Reshaping a minibinder against a transcriptional regulatory protein

The binder covers a largely helical surface on its target, a transcriptional regulatory protein from Alphaproteobacteria. This surface joins a patch near the N-terminus to a long C-terminal stretch where aromatic side chains lie among charged ones.

Target sequence: MPNQTRSIESSFAALSDPTRLAVIARLCAGPATVSDLARPFDMALPSFTQHLGVLEKAGLITSRRKGRARHVSLNSEALRAAEDWLAHARREWEARFDRFEAHLARTQQENEDD

Starting binder sequence: SSPRERAMRRAGEIMEIYFGILQELLRKLQKGEKVSDEELEEIERKFEEAAEEMEEAAKKMGPAVARLFLTAFSRFFRLFKILKRMLRALQ

Folding the sequences together gives this model.
Amino acid sequence: MPNQTRSIESSFAALSDPTRLAVIARLCAGPATVSDLARPFDMALPSFTQHLGVLEKAGLITSRRKGRARHVSLNSEALRAAEDWLAHARREWEARFDRFEAHLARTQQENEDD
Amino acid sequence: SSPRERAMRRAGEIMEIYFGILQELLRKLQKGEKVSDEELEEIERKFEEAAEEMEEAAKKMGPAVARLFLTAFSRFFRLFKILKRMLRALQ
Repeated sequence: MPNQTRSIESSFAALSDPTRLAVIARLCAGPATVSDLARPFDMALPSFTQHLGVLEKAGLITSRRKGRARHVSLNSEALRAAEDWLAHARREWEARFDRFEAHLARTQQENEDD
Repeated sequence: SSPRERAMRRAGEIMEIYFGILQELLRKLQKGEKVSDEELEEIERKFEEAAEEMEEAAKKMGPAVARLFLTAFSRFFRLFKILKRMLRALQ
């Protein structure tokens, strides 16, 4: 099975596009058909379906064909994992910078006192 | 992997490389080790190139991830300029 770090990188890569972000936002309100999801966008259906493929490969959505329609659902757990990763990554870098700046400030003060 | 996945991975690599450079410069400052003006100018050119690379990579990311890397990298550049001034004063 893919490790969690690699899956999360794929998730954020998949979410880097405005069309795909809008699709995810719509699916937060509930499942929809491919036709319903495509309707707001000015693009050919094959191009739109390519976007859904990226989201599905990243595990952010699932789909099932029912009759003549394909129904798309959000994978809420996968989306939450990506959000948690972003928050953690932000906190980790902020802490590293804060410690570095504290060391620099002490070094600046020591040089001025000398 | 997609171009976007590669951009995100590269941005992370840039962050690690350039944080390491800042740490080494601070270590040299604290120990009174000299860094030639030529070396500082080369490092500055690398920071400028990395900033451009980070901005281009950010165009391929979603807004939340882009903000993470752009915010973090702006702190790198500011800190490097402070270190450069202090190291030159030591010389």

The 91-residue binder meets the target mainly through helices 1 and 3. All structures and binding effects here are computed predictions, with nothing measured in a laboratory. Each trial makes one or more substitutions in the parent, the best design so far, and only an improvement is carried forward.

Trial 1 makes E16T in helix 1. Think of it as a large downgrade to predicted binding. The parent's glutamate rests against target W93 and forms a salt bridge with target R96, while the variant cannot be placed reliably. Threonine is shorter and uncharged, so losing that bridge is a likely cause.

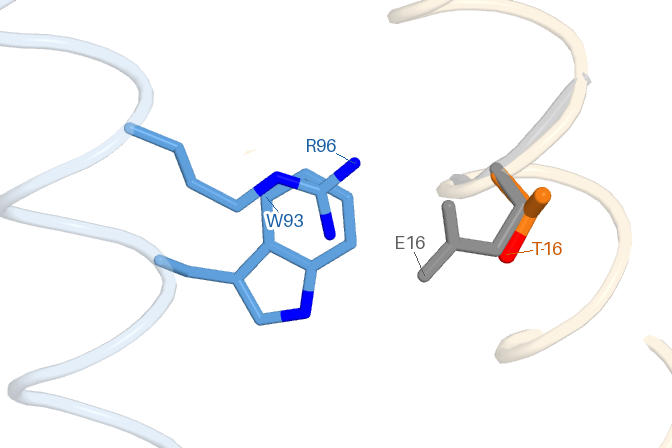
E16T laid onto the parent's pose, with the old side chain gray, the new one orange, and target W93 and R96 blue. In every panel, a dashed line is a polar contact in that particular model; the discussion ignores those that don't recur across predictions.

Trial 2 makes R67Q in helix 3. I'd call it neutral for predicted binding. Neither side chain keeps a steady contact with the target, which may be why removing the charge matters little.

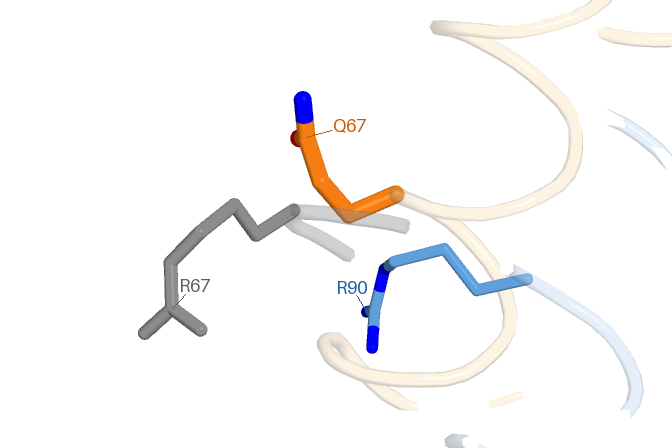
R67Q shown with target R90.

Trial 3 combines R75W and L79I in helix 3. Predicted affinity turns out far lower. In the parent, both residues lie against target F97, R75 forms salt bridges with target D98 and E101, and L79 also meets target F100 and E101. The variant has no dependable pose. Tryptophan cannot replace those charge pairs, but either substitution could be responsible.

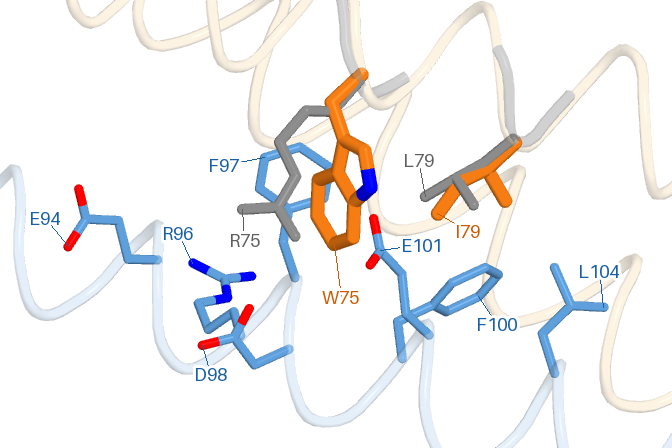
R75W and L79I laid onto the parent's pose, near target F97, D98, F100 and E101.

Trial 4 makes M8I in helix 1. With it in place, the binder is expected to bind about as before. Methionine nestles against target E9, F12 and W85, whereas isoleucine only grazes E9 and F12. Close packing here appears dispensable.

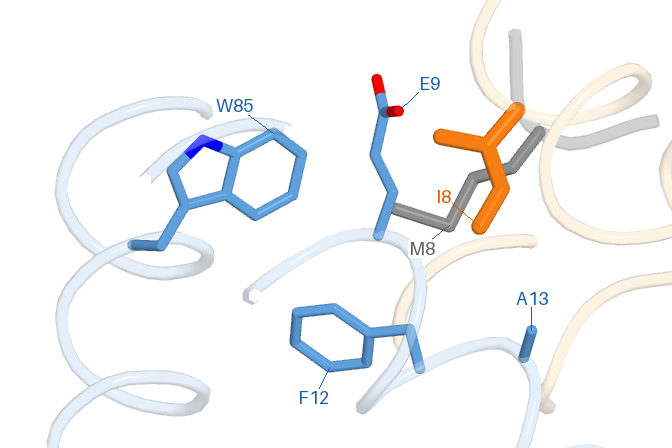
M8I with target E9, F12, A13 and W85.

Trial 5 makes F19L in helix 1. Think of it as a major setback for modelled binding. The phenylalanine sits among target W93, R96, F97 and F100, and with leucine the binder's placement becomes uncertain. Although hydrophobic, leucine probably lacks the broad, flat surface that suits this aromatic cluster.

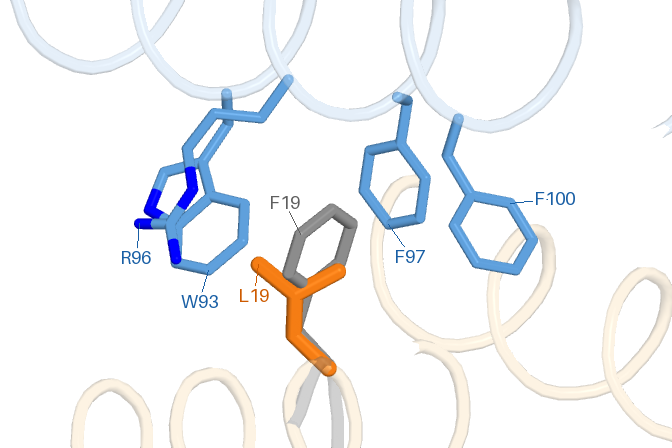
F19L laid onto the parent's pose, among target W93, R96, F97 and F100.

Trial 6 combines E16I and L26R in helix 1. I'd call the pair a heavy loser for predicted binding. The parent's E16 meets target W93 and R96, and its L26 meets target F100 and L104. No reliable pose emerges for the variant. Removing a salt bridge and putting a charge against a hydrophobic patch could both hurt.

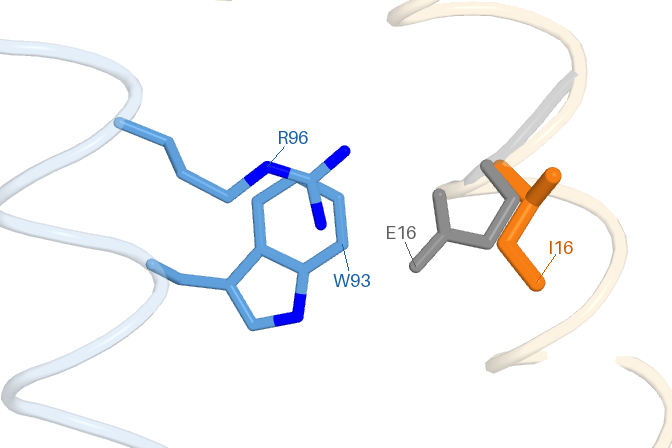
E16I laid onto the parent's pose, beside target W93 and R96.

Trial 7 makes L26A. Computed affinity comes out lower. Alanine is probably too short to cover target F100 and L104 as leucine does, though the variant's pose is too uncertain to confirm this. The starting design remains the parent.

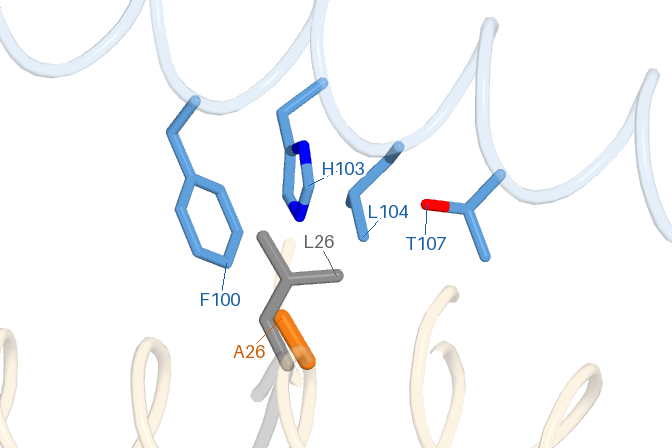
L26A with target F100, H103, L104 and T107.

Trial 8 makes F76A in helix 3. With this change, the binder is predicted to bind more tightly, and the variant becomes the parent. Both side chains touch target F97. Farther along, binder I82 loses target L104, and binder M86 loses target T107. These contacts do not explain the gain, although a smaller residue may relieve crowding near F97.

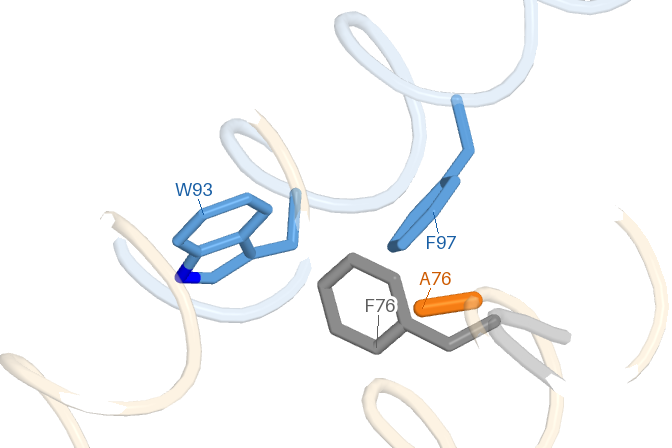
F76A beside target W93 and F97.

Trial 9 makes G62A in the loop before helix 3. Think of it as a large upgrade to predicted binding, carried forward alongside F76A. Glycine only skims target F12, L15 and S16, while alanine settles against L15. The added methyl group plausibly fills a small hydrophobic space, and it may also make the loop less flexible.

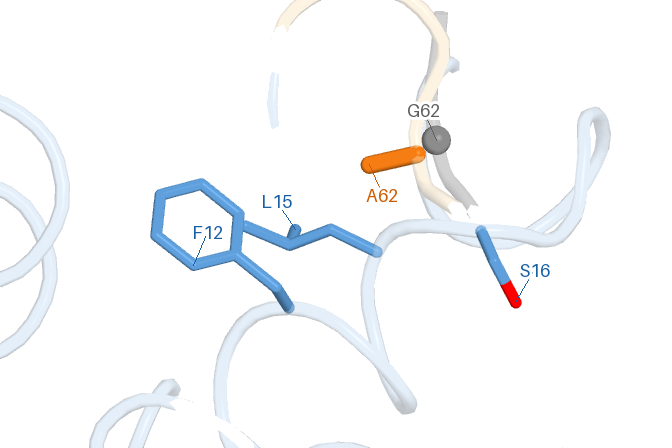
G62A with target F12, L15 and S16.

Trial 10 combines R4L in helix 1 with L79I in helix 3. I'd call this a loser for modelled binding, by a wide margin. Leucine at position 4 keeps target A13 and gains F12, but gives up arginine's packing and hydrogen bond with target S16. Binder E5 leaves target S10 and lies near the like charge of target E9. Isoleucine at position 79 retains target F97, F100 and E101, while binder I82 and L83 gain target L104. L79I has now appeared in two poor variants, which makes it suspect without isolating its effect.

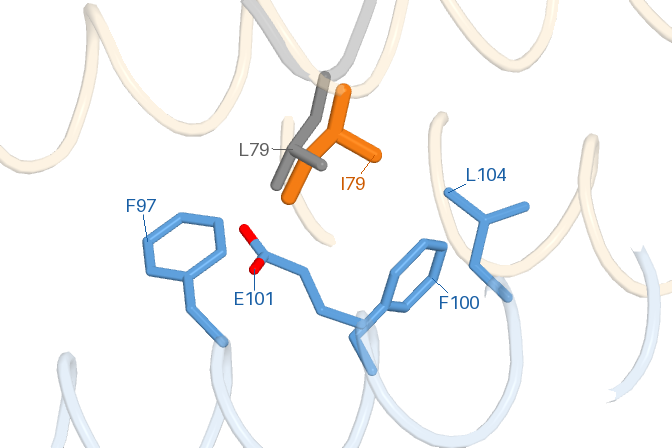
L79I with target F97, F100, E101 and L104.

Trial 11 makes A64W in helix 3. Predicted affinity turns out lower. Alanine lightly brushes target L86 and R90, whereas tryptophan presses against target L15, L21 and L86. The added contact does not account for the loss, but the ring may be too bulky to fit comfortably.

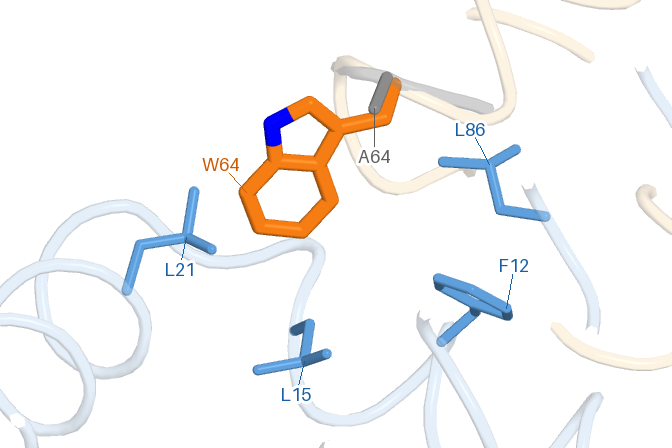
A64W among target F12, L15, L21 and L86.

Trial 12 makes M8R. Once it is introduced, the binder is expected to bind more loosely. Arginine keeps target E9 and W85 and adds a salt bridge to E9, but loses target F12. Binder R4 also loses its hydrogen bond to target S16, and binder E5 trades contact with target S10 for proximity to target E9. Since isoleucine is tolerated here with little packing, the new charge and the disturbed neighbours seem the likelier causes.

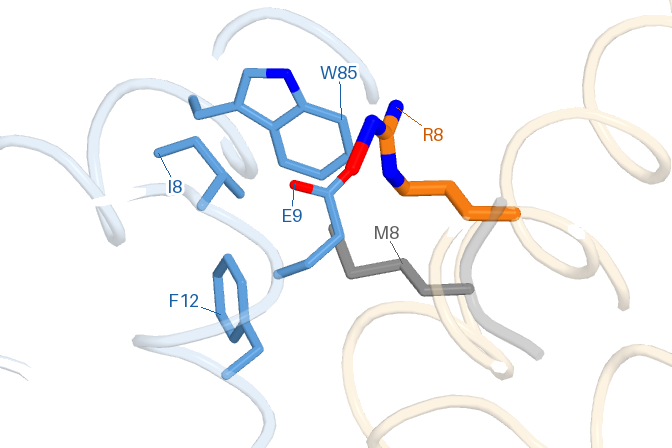
M8R with target I8, E9, F12 and W85.

Trial 13 combines R4P in helix 1 with F69Y in helix 3. Think of the pair as an upgrade to predicted binding, and both pass into the parent. Proline stays against target A13 and S16 without arginine's hydrogen bond. Tyrosine just reaches target W85 and W93, where phenylalanine has no lasting contact, and binder A62 gains target F12. Proline often suits the start of a helix, but neither substitution can take the credit alone.

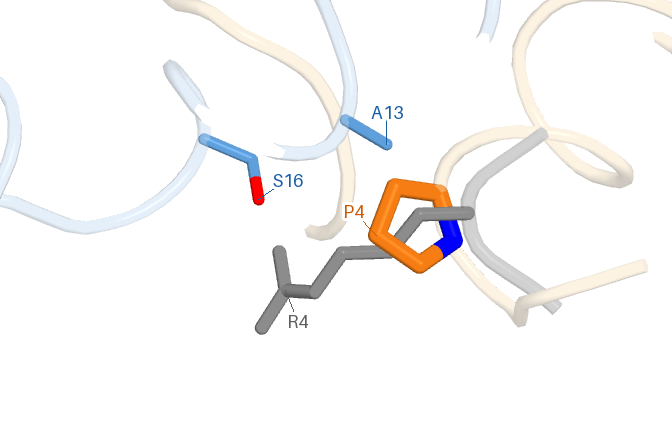
R4P beside target A13 and S16.

Trial 14 makes A76V. I'd call it neutral for modelled binding, so alanine stays. Valine also touches target F97, which gains contact with binder A72 and loses it with binder M15. Position 76 seems to accept a little extra bulk, even though phenylalanine fares worse than alanine.

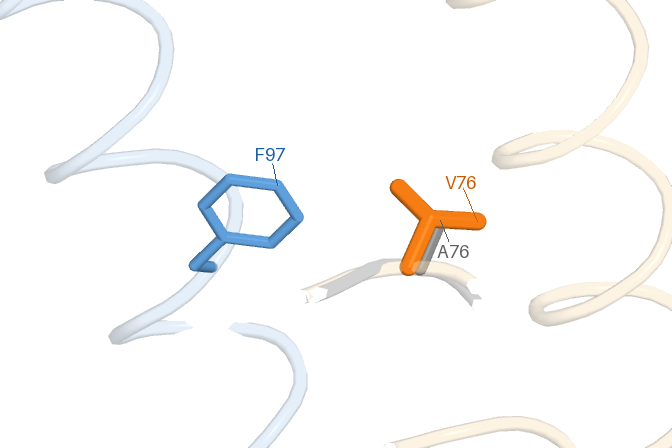
A76V beside target F97.

Trial 15 makes M61T in the loop before helix 3. Computed affinity is essentially unchanged. Both residues make only glancing contact with target S16, suggesting that this side chain contributes little.

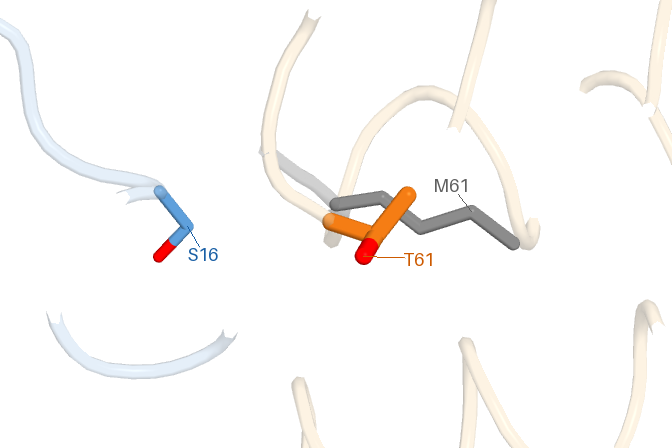
M61T beside target S16.

Trial 16 combines E39K in helix 2 with M61L. With both in place, the binder is predicted to bind much as before. Position 39 has no steady target contact with either charge, and leucine grazes target S16 as methionine does. Binder P4 loses target S16 and binder A62 loses target F12, at no evident cost.

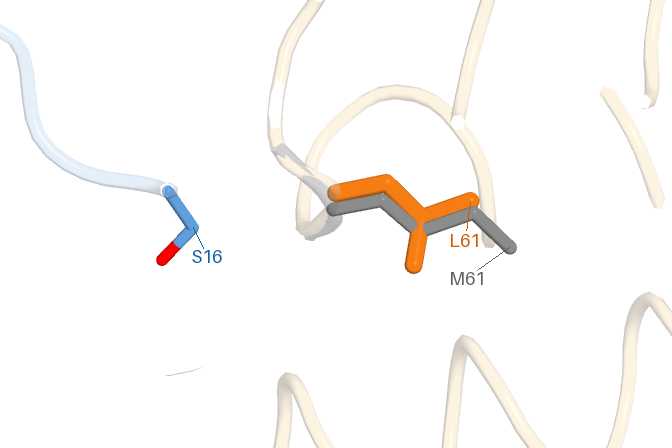
M61L beside target S16.

Trial 17 makes L68H in helix 3. Think of it as neutral for predicted binding, leaving the parent unchanged. Histidine keeps target L86 and R90 and exchanges target A89 for W93. Binder V65 gains target L86 while binder A62 loses target F12, so the changes may roughly cancel.

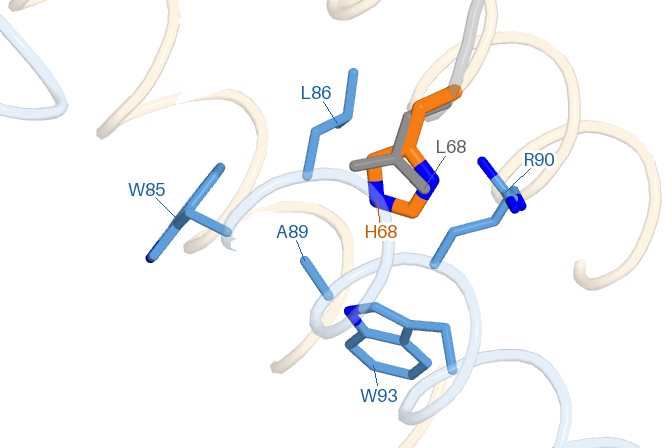
L68H with target W85, L86, A89, R90 and W93.

The best design of the series carries R4P, G62A, F69Y and F76A. It has a confidently modelled interface and ranks far above the start in predicted binding.

Final binder sequence: SSPPERAMRRAGEIMEIYFGILQELLRKLQKGEKVSDEELEEIERKFEEAAEEMEEAAKKMAPAVARLYLTAFSRAFRLFKILKRMLRALQ

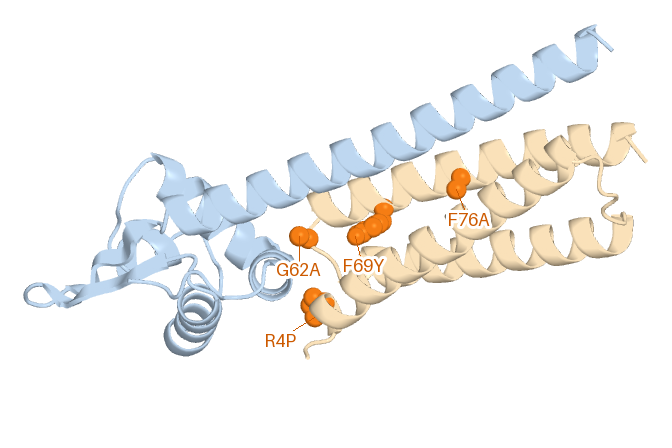
The final complex, with the target pale blue, the binder pale orange, and side chains that differ from the start as orange spheres.

Against this target, the predictions favor a binder that covers the aromatic stretch of target W93, F97 and F100 and complements the charges beside it. On binder helix 1, that means an aromatic F19, an acidic E16 facing target R96, and a hydrophobic L26 long enough to reach target F100 and L104. On helix 3, R75 opposite target D98 and E101 and the nearby L79 are worth keeping, though their evidence comes only from paired substitutions.

The predictions also favor small side chains at two binder sites: alanine at 62 against target L15, and alanine or valine at 76 against target F97. Binder P4 and Y69 are favored as a pair, while positions 39, 61, 67 and 68 tolerate the replacements tried. The changes to avoid are trimming the side chains at binder positions 16, 19 or 26, placing a large aromatic ring at 64 or 76, and putting arginine at 8, where methionine or isoleucine serves.